Engineer: The target is thylakoid-associated protein slr0729 from Synechocystis: MTSTTPEIEALAADIGEQIAIDVAKWNLFLAEAHLHIPLAERVYPLLEKDELGRAGVEAALKDLSVAIGGGKVNISLLDALSSTMVNRLLTLLEEYQSKNF

The starting design is an antibody Fv: VH: EVQLVQSGAEVKKPGASVKVSCKASGYRFTFRGPHWVRQAPGQGLEWIGGINSGLELTYYRRKFQGRVTMTADTSTSTVYMELSSLRSEDTAVYYCARWNFTADGSSIAFDYWGQGTLVTVSS VL: DVQVTQSPSSLSASVGDRVTITCRSSQSVEFFLGIDMFSWYLHKPGKAPQLLIYDAKNRVSGVPDRFSGSGSGTDFTLTISSLQPEDFATYYCLQRWENTKTFGQGTKVEIK

The two are predicted to dock like this:
Amino acid sequence: MTSTTPEIEALAADIGEQIAIDVAKWNLFLAEAHLHIPLAERVYPLLEKDELGRAGVEAALKDLSVAIGGGKVNISLLDALSSTMVNRLLTLLEEYQSKNF
Amino acid sequence: EVQLVQSGAEVKKPGASVKVSCKASGYRFTFRGPHWVRQAPGQGLEWIGGINSGLELTYYRRKFQGRVTMTADTSTSTVYMELSSLRSEDTAVYYCARWNFTADGSSIAFDYWGQGTLVTVSS
Amino acid sequence: DVQVTQSPSSLSASVGDRVTITCRSSQSVEFFLGIDMFSWYLHKPGKAPQLLIYDAKNRVSGVPDRFSGSGSGTDFTLTISSLQPEDFATYYCLQRWENTKTFGQGTKVEIK
């Protein structure tokens, strides 16, 4: 069960439509994967505290698990994103912080 | 309220092209616009494709690749579908439909649909 | 593209009947992320399709509880526990896989 604020939901929507699982020949937006809200919840505090940086974002991604291979194997969301997608996420978060904080 | 308003009916000859528009109101999209689905007479729904304009990515059902082009203008909240080399079996009602988050934000589905555009291909 | 086979193509039923509609996909998408990327739509002539069930089992708010979804992997079922007059329509399953979407052929539910 998740309890989210309008601000977290807005960030989650941006993340969910712009960031995709794109390794292993997959191409699935985070909203399609049900990962946009959990990721937004983990990165939003970084924006609030003005602690946004690559290490913090990678730690948030590492904290999220992705089930693959019929649910037999778990990898981190960090491992499911190409460096291009991690960079896009960081840019997205920097732009969101600049506009909203 | 969310609305998708499509361009009017078209009559085309085999071999021609048709371009259908779909203007969204009541919400805005930055990346993902509405997708396109058609229904031929007496047939079921058939997904054609969608576009993520911010990522410049298109997603077409394989049978339409090479004949369909989808574009979006986010400044006017409008998506377009152009289908070329028309055949009689392309006669159908063409819908745009919003591919969007469920109300709880946890998943994604088609929630709002345009009124449909009848395209008739006849000699 | 994933292929989806929906059955039956049509059925006749009376008000109060239990109705079961099935869809099978050529490929399981559950094993990708453990998510059943499958939904059910209701469609009446002259109206837009209406989402009933998302992610195989989750009923949209406002959809009556006589509608339920079940299944996983490649086999999915929509059940209407007690058919009502407003339920006579064509029903479609939709499977999403990555960036493609595939509708079943549809099941027309008619008054007996």

How does it sit?

Analyst: Every structure and binding effect here is a computed prediction, not a measurement. Numbering is sequential along each chain; binder residues carry VH or VL, and all others are the target's.

VH Phe31 and VH Arg32 meet helical Glu17, while VH Phe101 lies against Ala13, Ala31 and His36. Hydrophobic residues in VL's first loop cover Trp26, Leu28 and Ala33. VL Arg96 and VL Lys101 form salt bridges with Glu32.

Engineer: What happens with VH phenylalanine 31 to serine, VH glycine 54 to threonine, VH aspartate 104 to arginine and VL phenylalanine 32 to isoleucine?

Analyst: The calculation favors this trial, making it the reference, the design that further edits build on. The pose shifts. VH Ser31 hydrogen-bonds to Glu17's backbone, VH Thr54 reaches Phe29, and VH Arg104, now positive, pairs with Glu9. VL Ile32 keeps Leu28 and trades Trp26 for Val66. No single edit can take the credit.

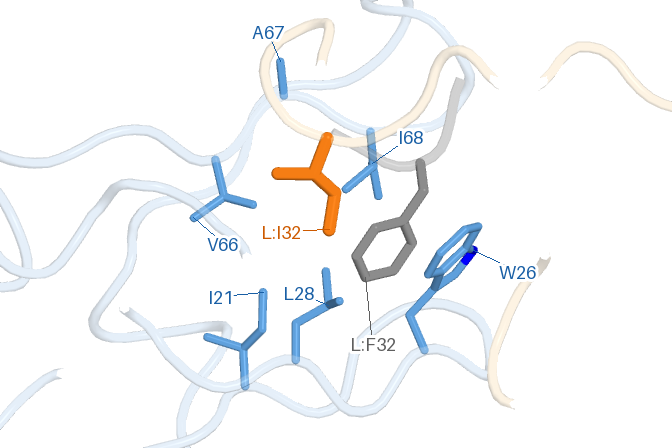
VL phenylalanine 32 to isoleucine, with the old side chain gray, the new one orange, and target residues including Trp26, Leu28 and Val66 blue. The close-ups each come from a single predicted structure, whose polar contacts are dashed; the text counts only contacts that most of the models share.

Engineer: And VH tryptophan 99 to tyrosine, VH phenylalanine 101 to isoleucine, VH serine 106 to glycine and VL isoleucine 32 to leucine?

Analyst: That set is disfavored. VH Tyr99 lacks tryptophan's hydrogen bond to Glu32, VH Ile101 loses Glu17, and VL Leu32 leaves Leu28 for Ala33 and Ala67. The losses may outweigh new hydrogen bonds to Glu17 elsewhere.

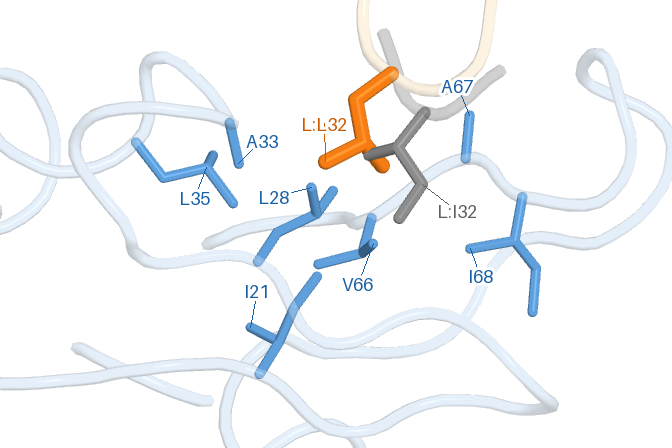
VL isoleucine 32 to leucine, near Leu28, Ala33, Val66 and Ala67.

Engineer: What about VH arginine 28 to threonine alone?

Analyst: It is disfavored by the calculation. Arginine bridges to Asp14 and Glu17, whereas short, neutral threonine makes no lasting contact. This acidic patch probably rewards a long, positive side chain.

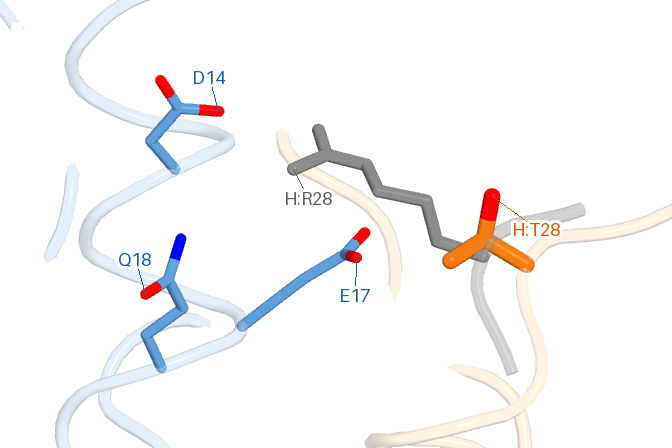
VH arginine 28 to threonine, beside Asp14 and Glu17.

Engineer: How about VH phenylalanine 101 to asparagine, VL glutamate 98 to tyrosine and VL asparagine 99 to methionine?

Analyst: The calculation disfavors them. VH Asn101 gives up Glu17 and Phe29. VL Met99 cannot reproduce the amide's hydrogen bonds to Lys25 and Asn27, and a new bond from VL Tyr98 to Ala24's backbone apparently does not compensate.

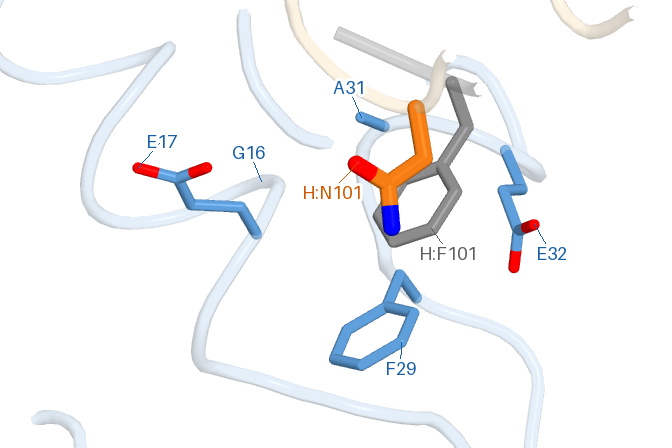
VH phenylalanine 101 to asparagine, with Glu17, Phe29 and Glu32.

Engineer: Suppose VH takes arginine 28 to threonine, arginine 32 to tyrosine, phenylalanine 101 to isoleucine and serine 106 to glycine?

Analyst: This trial is disfavored. The pose moves, and VH Ile101 settles against Ala13, Glu17 and Ala31. Glu17 gains hydrogen bonds, but both arginines' salt bridges vanish, a plausible cost.

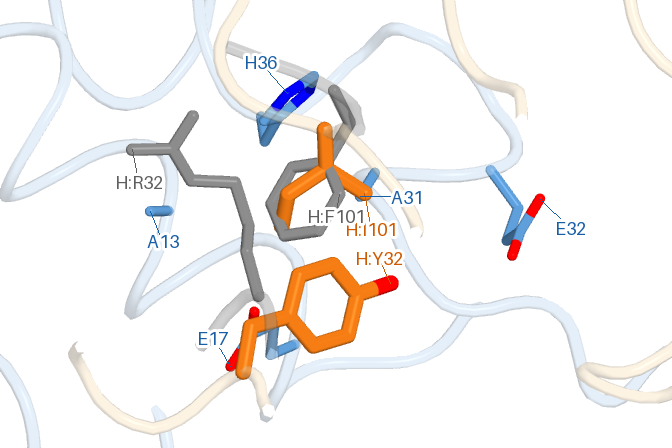
VH phenylalanine 101 to isoleucine and VH arginine 32 to tyrosine, near Ala13, Glu17 and His36, with the old binder overlaid on the new pose.

Engineer: And in VL, leucine 33 to tryptophan, isoleucine 35 to tryptophan and glutamate 98 to tyrosine?

Analyst: The calculation disfavors the combination. VL Trp33 gains Leu35 and the Ser65 to Ala67 strand, VL Trp35 loses Ala33, and VL Tyr98 keeps glutamate's partners. Nearby, VL Trp97 leaves Trp26. These mixed changes do not clearly explain the result.

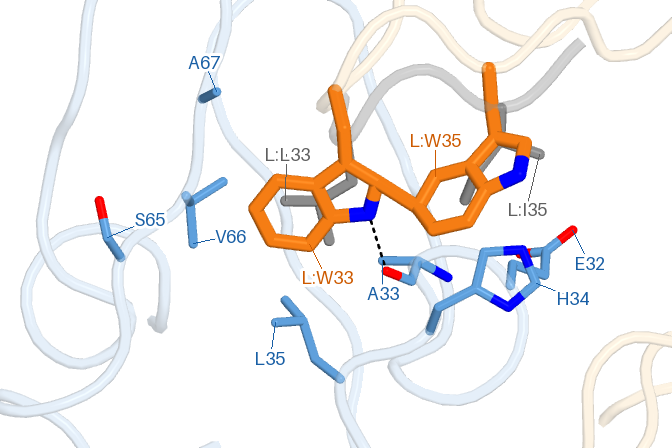
VL leucine 33 to tryptophan and VL isoleucine 35 to tryptophan, around Ala33, His34 and Val66.

Engineer: What of VH glycine 33 to proline, VH threonine 102 to glycine and VL methionine 37 to phenylalanine?

Analyst: These are favored, and all enter the reference. VL Phe37 keeps Leu28 and adds Trp26, suggesting that a ring suits this hydrophobic patch. VH Gly102's backbone hydrogen-bonds to His36. VH Pro33 has no stable target contact, though it might stiffen its loop. Their contributions cannot be separated.

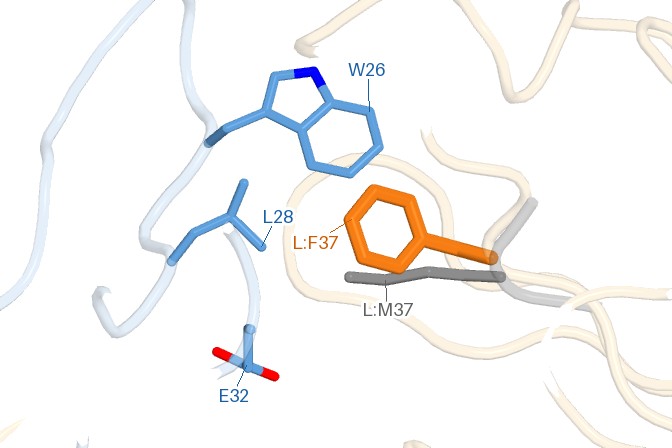
VL methionine 37 to phenylalanine, beside Trp26 and Leu28.

Engineer: How do VH threonine 54 to phenylalanine, VL arginine 96 to glutamine and VL glutamate 98 to methionine fare?

Analyst: They are disfavored by the calculation. VH Phe54 adds Arg88, and VL Met98 stays on Lys25 and Trp26. The likeliest cost is neutral VL Gln96, which loses the Glu32 salt bridge and the hydrogen bond to Asn27's backbone.

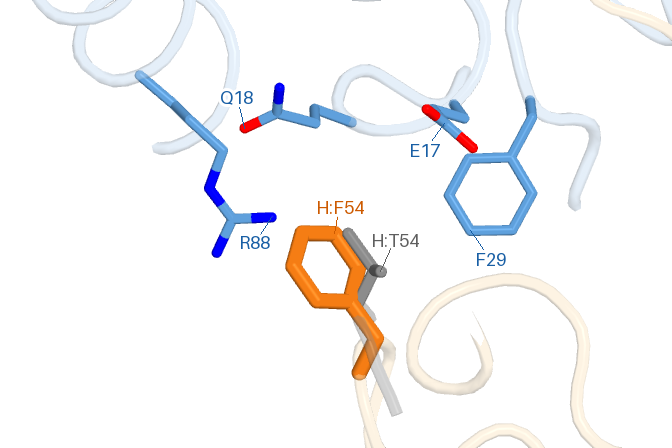
VH threonine 54 to phenylalanine, with Gln18, Phe29 and Arg88.

Engineer: And just VL glycine 34 to asparagine?

Analyst: The calculation is essentially indifferent, so the reference stands. The added amide only grazes Ala67, Gly70 and Gly71.

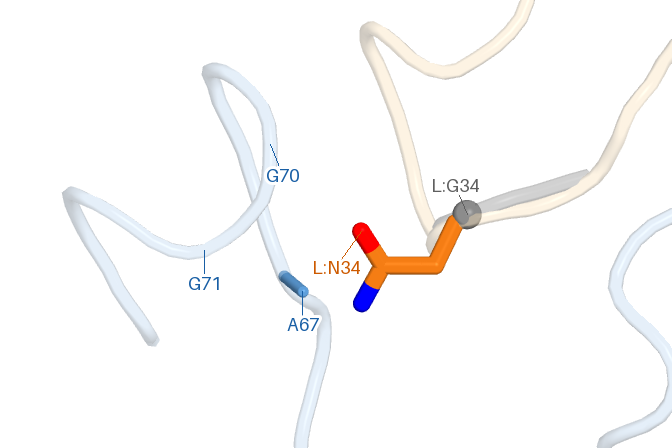
VL glycine 34 to asparagine, near Ala67, Gly70 and Gly71.

Engineer: What about VH leucine 55 to tryptophan, VL phenylalanine 31 to lysine and VL aspartate 55 to serine?

Analyst: Neither favored nor disfavored, they are not kept. VH Trp55 loses Ala20 and Asn27, and VL Ser55 drops a marginal contact with His34. VL Lys31 sheds the ring's packing but retains backbone hydrogen bonds with Gly69 and Gly70. Why the lost packing costs so little is unclear.

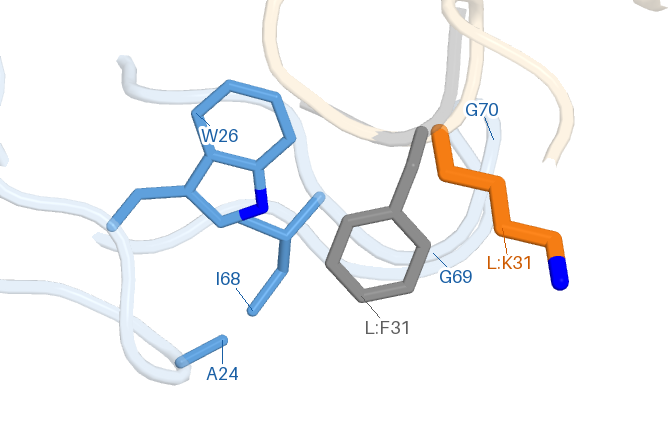
VL phenylalanine 31 to lysine, beside Trp26, Ile68, Gly69 and Gly70.

Engineer: And VH serine 31 to asparagine?

Analyst: The calculation favors this edit, and it joins the reference. Serine hydrogen-bonds to Glu17's side chain; the longer asparagine bonds to its backbone and reaches Phe29. That reach may help, as may a new backbone bond between VH Phe101 and Glu32.

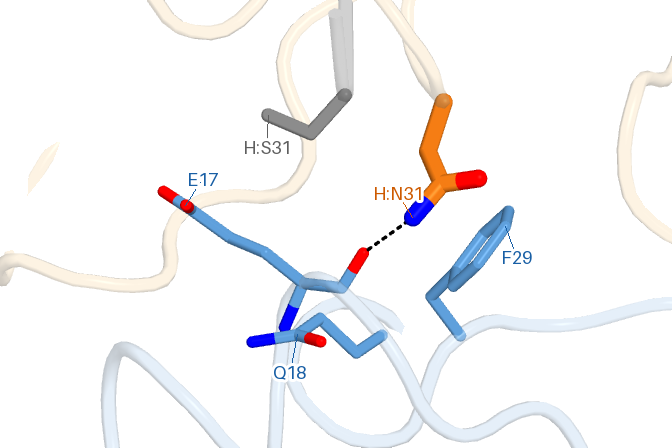
VH serine 31 to asparagine, with Glu17 and Phe29.

Engineer: What if VH takes arginine 28 to threonine, arginine 32 to tyrosine, phenylalanine 101 to tyrosine and arginine 104 to serine?

Analyst: The trial comes out about level, leaving the reference unchanged. VH Tyr101 preserves phenylalanine's contacts, VH Tyr32 loses the Glu17 salt bridge, and VH Ser104 only brushes Ala13. VH Arg28 has no salt bridge in this reference, perhaps explaining why its removal is tolerated here.

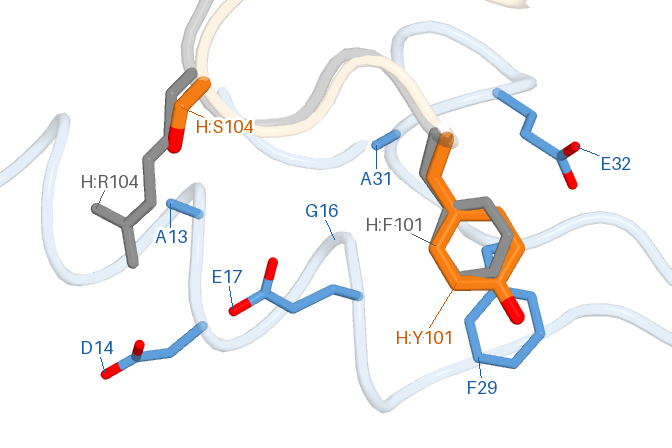
VH phenylalanine 101 to tyrosine and VH arginine 104 to serine, near Ala13, Glu17, Phe29 and Glu32.

Engineer: How about VH tryptophan 99 to tyrosine, VH phenylalanine 101 to threonine and VL glutamate 30 to glycine?

Analyst: Slightly favored by the calculation, this becomes the reference. VH Thr101 holds Phe29 and Glu32 but loses Glu17, VH Tyr99 loses the Glu32 hydrogen bond, and VL Gly30 remains peripheral. The small gain may arise elsewhere, as VH Asn31 now bonds to Arg88 and VH Tyr59 to Asn27.

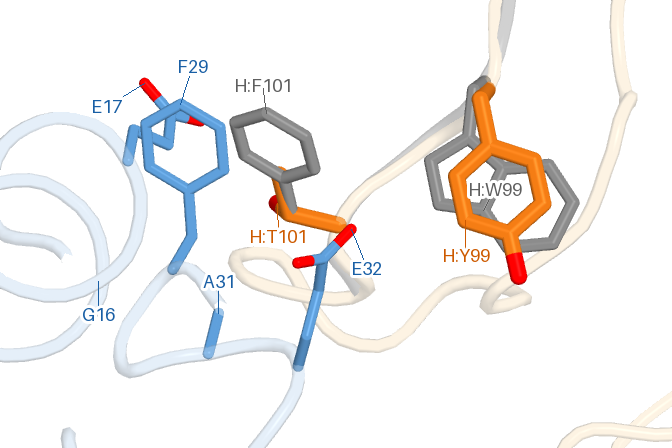
VH phenylalanine 101 to threonine and VH tryptophan 99 to tyrosine, beside Phe29 and Glu32.

Engineer: And VH asparagine 31 to serine, VH glycine 105 to threonine and VL glycine 34 to asparagine?

Analyst: The calculation disfavors them. VH Ser31 exchanges Phe29 and Arg88 for Glu17's backbone, while the other new side chains hardly engage the target. This fits the earlier preference for VH Asn31.

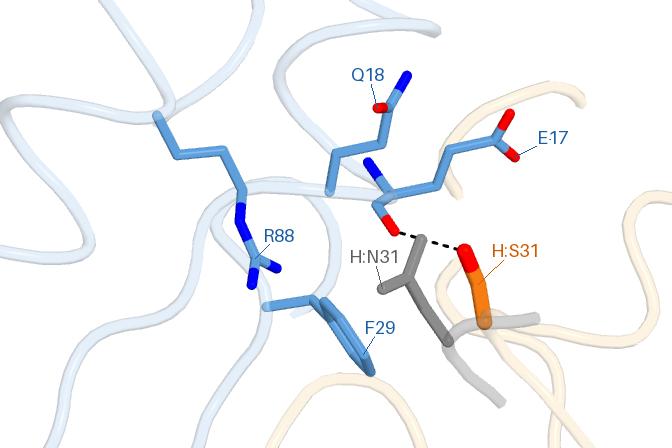
VH asparagine 31 to serine, with Glu17, Phe29 and Arg88.

Engineer: What does VH asparagine 52 to tyrosine do?

Analyst: It is disfavored. Either side chain rests on Phe29, but with tyrosine, VH Asn31 loses Phe29 and Arg88, and VH Arg32 also leaves Phe29. The larger ring may crowd its neighbors.

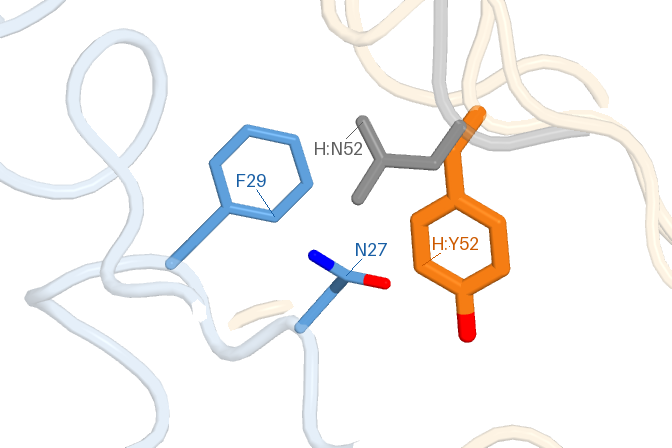
VH asparagine 52 to tyrosine, near Asn27 and Phe29.

Engineer: Which design is best overall?

Analyst: The reference carrying VH Thr101, which the calculation favors over the start by a wide margin: VH: EVQLVQSGAEVKKPGASVKVSCKASGYRFTNRPPHWVRQAPGQGLEWIGGINSTLELTYYRRKFQGRVTMTADTSTSTVYMELSSLRSEDTAVYYCARYNTGARGSSIAFDYWGQGTLVTVSS VL: DVQVTQSPSSLSASVGDRVTITCRSSQSVGFILGIDFFSWYLHKPGKAPQLLIYDAKNRVSGVPDRFSGSGSGTDFTLTISSLQPEDFATYYCLQRWENTKTFGQGTKVEIK

It retains VH Asn31, Pro33, Thr54, Tyr99, Thr101, Gly102 and Arg104, plus VL Gly30, Ile32 and Phe37. Its interface is predicted with confidence.

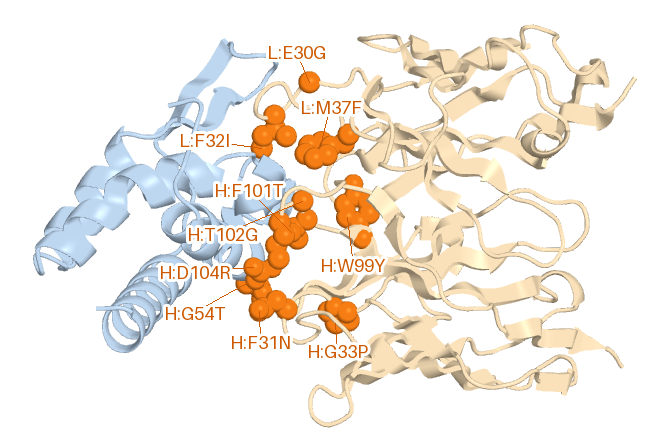
The whole final complex, with the target pale blue, the binder pale orange and side chains that differ from the start as orange spheres.

Engineer: So what does this target want?

Analyst: The predictions favor positive side chains facing its acids: VH Arg28, VH Arg32 and VH Arg104 at the Asp14 and Glu17 patch, and VL Arg96 at Glu32. They favor hydrophobic cover over Trp26 and Leu28 from VL Ile32 and VL Phe37. Compact polar residues surround Phe29, namely VH Asn31, Asn52, Thr54 and Thr101. Exposed target backbone takes hydrogen bonds from VL Asn99's amide and the main chain of VL's first loop.

Single edits argue against tyrosine at VH 52, serine in place of VH Asn31, and removing VH Arg28 while it forms salt bridges. Less certainly, combined edits argue against losing VL Arg96 or VL Asn99, or loading VL's first loop with tryptophans.